# Fitting a Minibinder to a HicB-like Antitoxin

The target is a bacterial HicB-like antitoxin domain, from a family whose members typically neutralize HicA toxins. The binder is an 80-residue helical minibinder.

Target sequence: MDYPITLTRDDNGTILVSFPDFPEAHTVGDDIDDALGHAPDALATAIDAYIRDRRDIPLPSALVTKHRVTVPALIDAKIGLYEAMRAAKVGKAELGRRLKWHLPQVDRLLAMTHGSKLEQIEAAFSALGKRLVVGVEDVTAAPTRRHGARKARAARAAHRRPRRSSRPSAR

Starting binder sequence: MDKKAIRERMDEVLKEMPSSFIEFQAKHFRKQGGDVDADELDDYVDEKLENSEPDPEEIIKALASFYARVRREKKAAARR

Predicted structure:
Amino acid sequence: MDYPITLTRDDNGTILVSFPDFPEAHTVGDDIDDALGHAPDALATAIDAYIRDRRDIPLPSALVTKHRVTVPALIDAKIGLYEAMRAAKVGKAELGRRLKWHLPQVDRLLAMTHGSKLEQIEAAFSALGKRLVVGVEDVTAAPTRRHGARKARAARAAHRRPRRSSRPSAR
Amino acid sequence: MDKKAIRERMDEVLKEMPSSFIEFQAKHFRKQGGDVDADELDDYVDEKLENSEPDPEEIIKALASFYARVRREKKAAARR
Repeated sequence: MDYPITLTRDDNGTILVSFPDFPEAHTVGDDIDDALGHAPDALATAIDAYIRDRRDIPLPSALVTKHRVTVPALIDAKIGLYEAMRAAKVGKAELGRRLKWHLPQVDRLLAMTHGSKLEQIEAAFSALGKRLVVGVEDVTAAPTRRHGARKARAARAAHRRPRRSSRPSAR
Repeated sequence: MDKKAIRERMDEVLKEMPSSFIEFQAKHFRKQGGDVDADELDDYVDEKLENSEPDPEEIIKALASFYARVRREKKAAARR
């Protein structure tokens, strides 16, 4: 999961980062790379604040921007845990009772900047009748200018066909 | 608008703001620039918002701008 961000230069020459999905969240950098380096922690901090205030976590908007911030898998799992707790109407105290944990341990589990162990997150989901599923995907390569040439090459390969081609040369 | 009127308006806006959000944003900026002088911060934010209707977003932007300035000044001093 990743969120769009926008970068602008302020009147001090500083790069200001804004989060369209989190209007209250901002960070800064001395240049673009510095500003991009601060954006993940600013996002995690904003999510922490929303959770403390029992707000819905905004989904990433479809806004097309030059830069985006990827949510780390650990933070994504913690957001999922928070949402599962809300859907089940299970508060921190009740979850702590089910896990036989003290309240500070549950608080840390929902803290976006705390390095919780995966087994603790799995135990929390299990206490809510859920199973955490983890997937791995290829990193998407940058688009190429030769998009049309790629289609033509693929069409010729399909025409030469393995005997089980599911999409013959109709196209 | 004078500094007293601006500050009173800001205090009113801050009372309506989710306190956890201000705390977490300040923590984020402290990681970048370290501790700052509270009076300098207040003066900077008052001046930045002097001619505007402050809301939570504008206050957070002013905080961000202050910490960026402090960070630049510390870097410049360290080079000397």

The site poses a mixed chemical problem. Acidic residues, among them Asp10, Asp30, Asp34 and Asp41 of the target, invite positive charge. Between them lie small or nonpolar residues such as Leu16, Val28, Ala42 and Ala49, along with His26 and His38, which offer surfaces to pack against. A binder has to serve both kinds of neighbor at once. In the starting model, binder helix 2 lies along the target's helices, while helix 4 runs past its strands and the acidic loop.

Nothing here was measured at the bench: structures and effects on binding alike are computed. Each variant is compared with the parent sequence, the best design so far, and replaces it only if it is predicted to bind better.

## F29T

Problem: Position 29 sits on binder helix 2 and holds a phenylalanine. Could F29T, which puts a small, partly polar side chain there, boost the binder's affinity for the target?

Solution: No, it is predicted to weaken binding, and by a large margin. In the parent sequence, Phe29 packs on the target's His26 and Thr27. The model finds no reliable placement for Thr29. A likely reason is that threonine is smaller and has no aromatic ring to cover those residues. Phe29 stays.

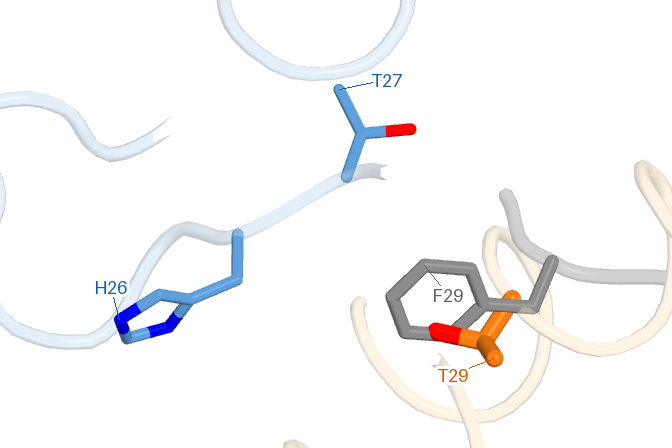
Close-up of F29T, with the old side chain in gray, the new one in orange and the target's His26 and Thr27 in blue. These views use one predicted model apiece and draw its polar contacts as dashes; a bond that most other predictions lack is treated as absent in the text.

## F21I/Q32L

Problem: Two more helix 2 positions change together, phenylalanine to isoleucine at 21 and glutamine to leucine at 32. Real talk: is F21I/Q32L bad news for binding?

Solution: No, good news: predicted binding rises, and both mutations join the parent sequence. Phe21 packs on the target's Glu24, Ala25, Ala46, Ala49 and Tyr50; Ile21 keeps only Glu24, Ala46 and Ala49. Gln32 hydrogen-bonds to Thr27 and packs on His38, and Leu32 keeps just the His38 contact. The direct contacts shrink, so they don't explain the gain, and the pair can't be split to say which mutation matters.

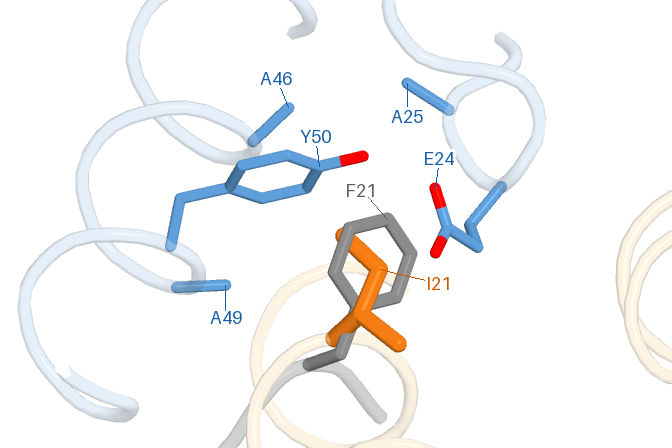
Close-up of F21I, showing the target's Glu24, Ala25, Ala46, Ala49 and Tyr50.

## F24K/F29S

Problem: Both remaining helix 2 phenylalanines are replaced, one by a charged lysine and one by a small serine. Is it correct to say that the F24K/F29S variant outperforms the parent sequence in binding the target?

Solution: Incorrect; it is predicted to underperform badly. Phe24 packs on the target's Thr45, Asp48, Ala49 and Arg52, and Phe29 on His26. Neither replacement settles into a dependable position. Serine, like threonine before it, is too small to stand in for the ring at 29, which may account for part of the loss. The share owed to Lys24 is unknown.

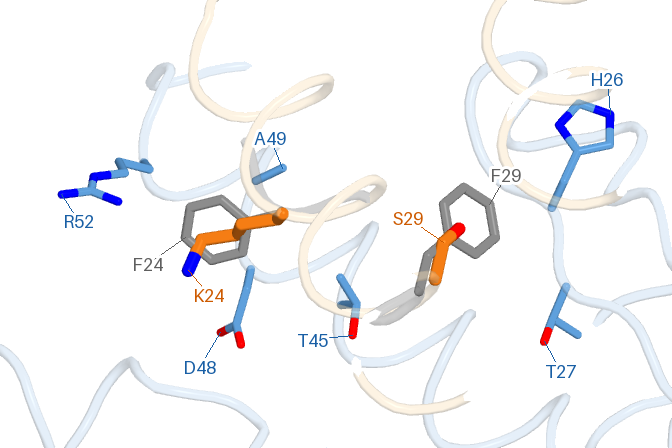
Close-up of F24K and F29S, showing the target's His26, Thr27, Thr45, Asp48, Ala49 and Arg52.

## L32A

Problem: Leu32, on helix 2, is trimmed to alanine. Is L32A an upgrade?

Solution: No, a downgrade, according to the prediction. Leu32 packs on the target's His38, and Ala32 still does. The contact survives in name, but alanine offers less nonpolar surface, which probably weakens it. Leu32 remains.

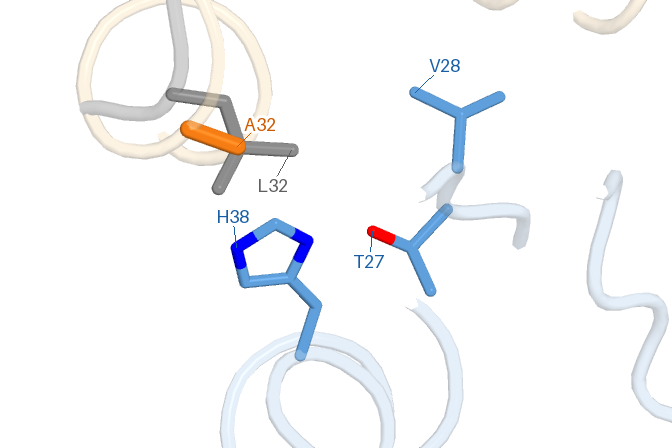
Close-up of L32A, showing the target's Thr27, Val28 and His38.

## F24A/A68G

Problem: Here two side chains shrink, phenylalanine to alanine at 24 on helix 2 and alanine to glycine at 68 on helix 4. Could F24A/A68G boost the binder's affinity?

Solution: Yes, it is predicted to boost binding, and strongly; both mutations enter the parent sequence. Phe24 packs on the target's Thr45, Asp48, Ala49 and Arg52, while Ala24 keeps only Thr45. Ala68 packs on Thr14 and Val28, where Gly68 makes only faint contact. Elsewhere, the binder's Tyr44 gains a hydrogen bond to Asn12 and Lys48 a salt bridge with Asp10, while Glu23 loses one with Arg52. Perhaps less bulk lets the helices sit better, but the contacts alone don't prove it, nor do they divide the credit.

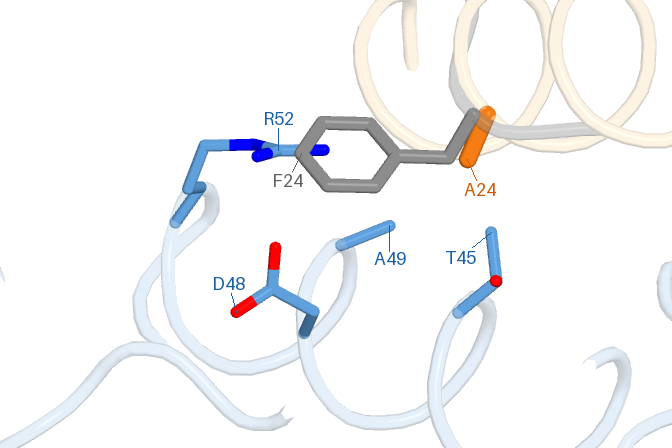
Close-up of F24A, showing the target's Thr45, Asp48, Ala49 and Arg52.

## P18T/R71G

Problem: Pro18 lies in a loop and Arg71 on helix 4. Real talk: is P18T/R71G, which swaps the proline for threonine and removes the arginine side chain, bad news for binding?

Solution: Yes, predicted binding suffers greatly. Pro18 only grazes the target's Asp53 and Arg55, and Thr18 packs on Asp53. Arg71 forms salt bridges with Asp30 and Asp34 and a hydrogen bond to His38; Gly71 holds no lasting contact. Losing a positive charge beside two acids is the likelier cause, though the mutations are not tested apart. Neither is kept.

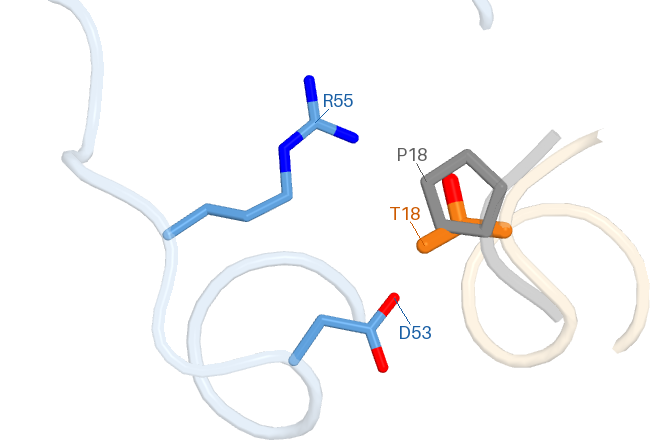
Close-up of P18T, showing the target's Asp53 and Arg55.

## A24N/G68Y

Problem: The two small residues at 24 and 68 now give way to larger, polar ones. Is it correct to say that the A24N/G68Y variant outperforms the parent sequence?

Solution: Incorrect; it is predicted to underperform by a wide margin. Ala24 packs on the target's Thr45. Asn24 adds hydrogen bonds to the Thr45 backbone, Asp48 and Arg52, and touches Ala49. Gly68 contributes little, whereas Tyr68 packs on Thr14, Val28, Gly29 and Asp30 and hydrogen-bonds to Asp30 and Asp34. The new contacts look generous, so they don't explain the loss. Added bulk may disturb the fit, as Lys48 also drops its salt bridge with Asp10.

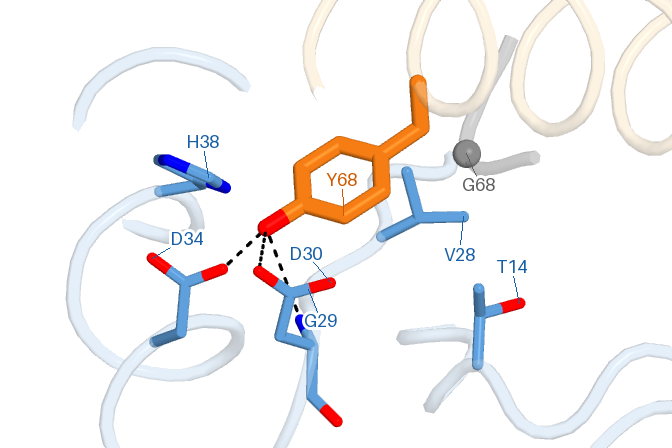
Close-up of G68Y, showing the target's Thr14, Val28, Gly29, Asp30, Asp34 and His38.

## A64E

Problem: Ala64 sits on helix 4, facing the target's strands. Is A64E, which brings in a longer, negatively charged side chain, an upgrade?

Solution: No, a steep downgrade in the prediction. Ala64 lies lightly against the target's Leu16, His26, Thr27 and Val28, and Glu64 finds no trustworthy position there. A larger, charged group probably suits this partly nonpolar surface poorly. Ala64 stays.

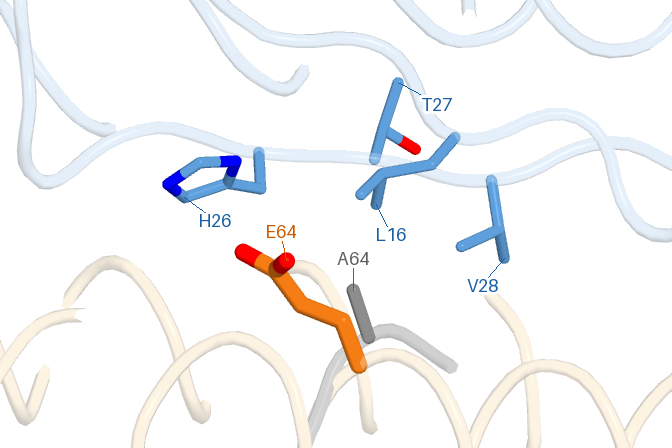
Close-up of A64E, showing the target's Leu16, His26, Thr27 and Val28.

## F29L/S65R

Problem: One mutation trades an aromatic for leucine on helix 2; the other puts a long, positive arginine in place of serine on helix 4. Could F29L/S65R boost the binder's affinity?

Solution: No, the prediction is weaker binding. Phe29 packs on the target's His26, but Leu29 only skims it. Ser65 hydrogen-bonds to Asp10 and Asn12, with a further bond from its backbone to Asn12. Arg65 instead forms a salt bridge with Asp10 and packs on Leu16. Meanwhile, Tyr44 loses its bond to Asn12, and Lys48 its salt bridges with Asp10 and Asp11. The new charge pair may not repay those losses, and the two mutations can't be judged separately.

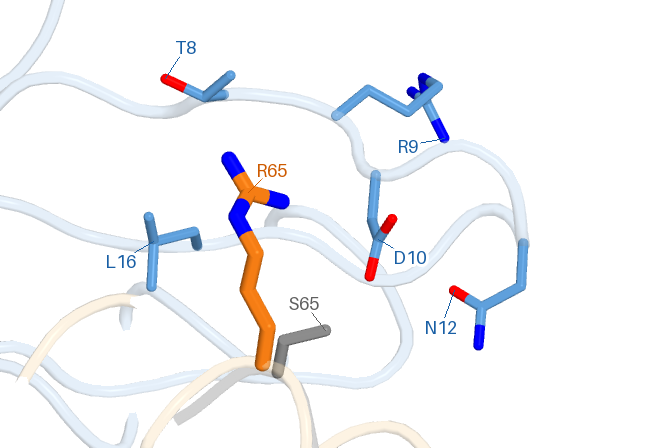
Close-up of S65R, showing the target's Thr8, Arg9, Asp10, Asn12 and Leu16.

## L32D/K61R

Problem: Position 32 on helix 2 receives an acid, and Lys61 on helix 4 becomes arginine, keeping its charge. Real talk: is L32D/K61R bad news for binding?

Solution: Yes, binding is expected to suffer heavily. Leu32 packs on the target's His38, and Asp32 hydrogen-bonds to it instead. Lys61 packs on His26; Arg61 does too and adds Leu16. Arg71 also loses its salt bridge with Asp30. Giving up leucine's nonpolar surface for a charge is a plausible cause, but K61R came along, so some doubt remains.

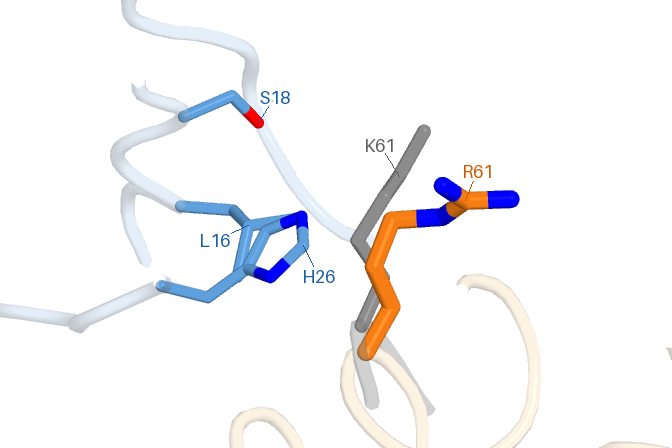
Close-up of K61R, showing the target's Leu16, Ser18 and His26.

## L32V/E57T

Problem: Leu32 becomes the slightly smaller valine, and Glu57 on helix 4 becomes threonine. Is it correct to say that the L32V/E57T variant outperforms the parent sequence?

Solution: Incorrect; performance is predicted to be on par, so the parent sequence is unchanged. Val32 keeps the packing on the target's His38. Glu57 packs on His26, while Thr57 hydrogen-bonds to the backbone of Pro23. Arg71 trades its salt bridge with Asp30 for packing on His38. Valine is still nonpolar and bulkier than alanine, which may be why little is lost.

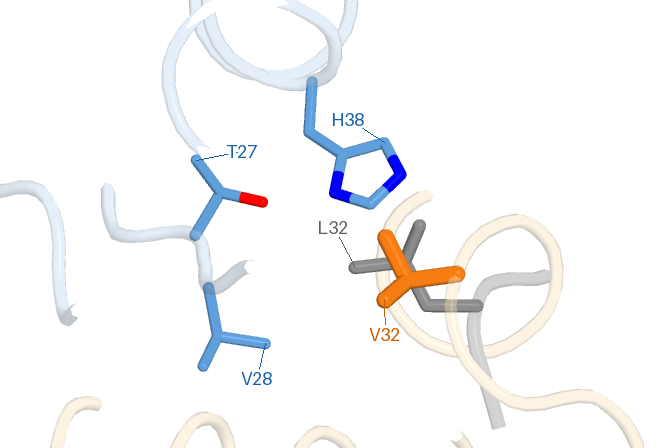
Close-up of L32V, showing the target's Thr27, Val28 and His38.

## R69E/R72E

Problem: Two helix 4 arginines have their charge reversed. Is R69E/R72E an upgrade?

Solution: No, a severe downgrade, by the prediction. Arg69 hardly meets the target's Asn12 and Thr14, and Glu69 packs on Asn12. Arg72 hydrogen-bonds to the backbone of Asn12 and Gly13 and packs on Gly13. Glu72 packs on Thr14 but brings its negative charge close to Asp30. Repulsion between like charges probably contributes, although the pair was changed together.

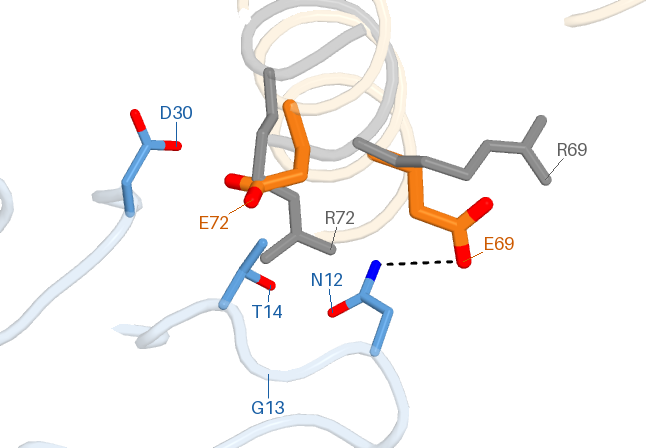
Close-up of R72E and R69E, showing the target's Asn12, Gly13, Thr14 and Asp30.

## I60V/S65M

Problem: On helix 4, Ile60 is shortened to valine and Ser65 becomes the longer, nonpolar methionine. Could I60V/S65M boost the binder's affinity?

Solution: No, binding is expected to weaken. Ile60 packs on the target's Glu24 and His26, and Val60 keeps only His26. Met65 packs on Asp10 and Leu16 but loses serine's hydrogen bonds to Asp10 and Asn12. Tyr44 and Lys48 again lose their bonds to Asn12 and Asp10. A nonpolar side chain is probably a poor substitute for a polar one here, though I60V may share the blame.

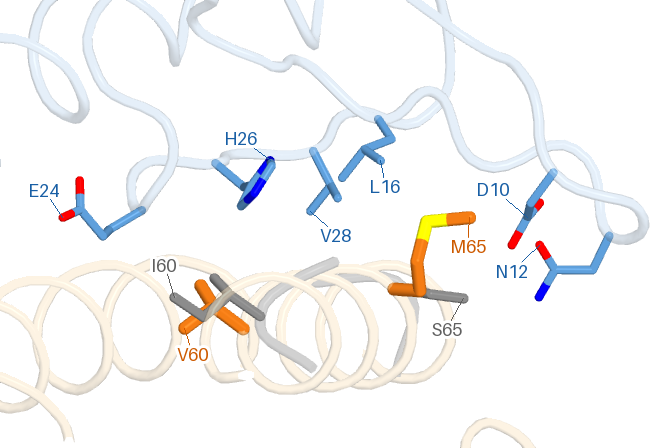
Close-up of S65M and I60V, showing the target's Asp10, Asn12, Leu16, Glu24, His26 and Val28.

## K31L

Problem: Lys31 on helix 2 exchanges its positive charge for a nonpolar leucine. Real talk: is K31L bad news for binding?

Solution: No, it's neutral news: predicted binding stays about level. Lys31 forms a salt bridge with the target's Asp41, and Leu31 makes no lasting contact. That salt bridge apparently adds little in this model. With no gain, Lys31 is retained.

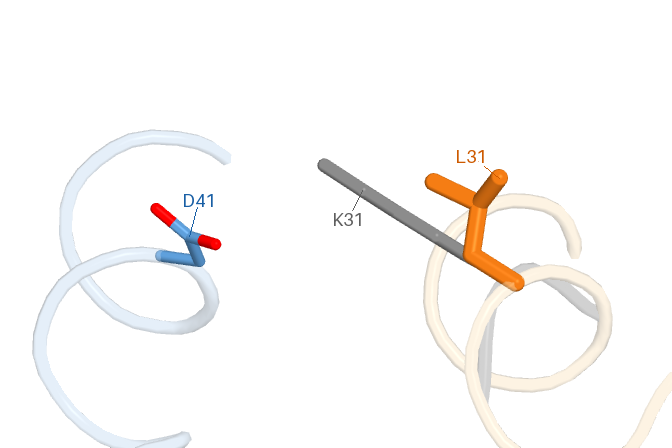
Close-up of K31L, showing the target's Asp41.

## Q25N

Problem: Gln25 on helix 2 is shortened to asparagine, which keeps the same polar group. Is it correct to say that the Q25N variant outperforms the parent sequence?

Solution: Correct; it is predicted to outperform it, and Asn25 is carried forward. Gln25 packs on the target's Glu24 and Ala25 and hydrogen-bonds to the backbone of His26. Asn25 hydrogen-bonds to the backbone of Glu24 instead. Glu23 gains a salt bridge with Arg52 and Ala64 packs on Thr27, while Ile21 loses Ala46 and Ala49. With gains and losses mixed, the contacts don't clearly explain the improvement.

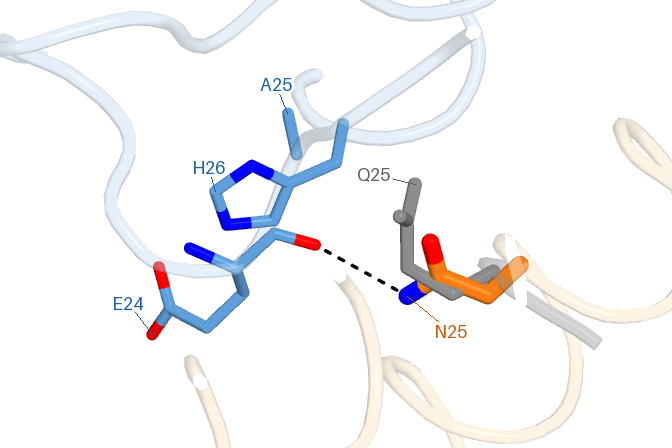
Close-up of Q25N, showing the target's Glu24, Ala25 and His26.

## The best design

The best design carries F21I, Q32L, F24A, A68G and Q25N, and is predicted to bind far better than the starting sequence.

Best binder sequence: MDKKAIRERMDEVLKEMPSSIIEANAKHFRKLGGDVDADELDDYVDEKLENSEPDPEEIIKALASFYGRVRREKKAAARR

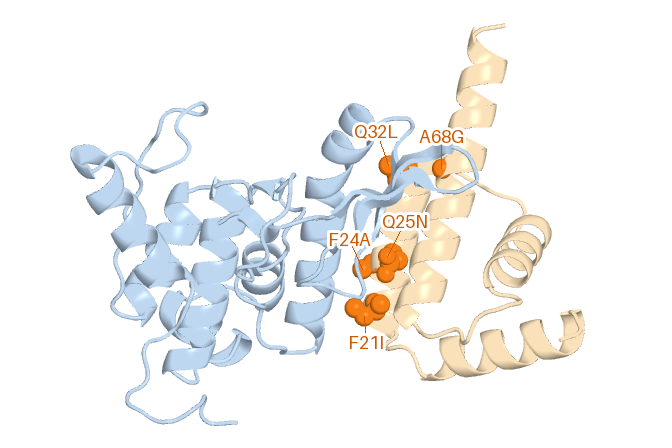
The whole final complex, with the target in pale blue, the binder in pale orange and the side chains that differ from the start as orange spheres.

## What this target wants from a binder

The predictions favor positive charge on helix 4 facing the acidic loop. Arg71 pairs with the target's Asp30 and Asp34, Lys75 pairs with Asp30, and Arg72 bonds to nearby backbone. Removing the charge at 71 or reversing it at 72 goes with large predicted losses, each time alongside a second mutation. Not every charge counts equally: Lys31 can become leucine at little predicted cost.

Helix 2 appears to want a nonpolar side chain of fair size at position 32, against the target's His38. Leucine serves well, valine looks tolerable, alanine seems too small and aspartate looks like a poor choice. Position 29 favors phenylalanine; threonine alone is costly in the predictions, and serine and leucine appear only in losing pairs. Its exact role is uncertain, since the final model shows no steady contact there.

Small residues look best at 24, 64 and 68. Glutamate at 64 is clearly disfavored, while the evidence at 24 and 68 comes from paired mutations. Position 65 seems to want a small, polar serine bonded to the target's Asp10 and Asn12, and asparagine is preferred over glutamine at 25.

Above all, the predictions favor avoiding negative charge near the target's acids and bulk where helices meet the target closely. More contacts do not guarantee a better prediction, as A24N/G68Y shows.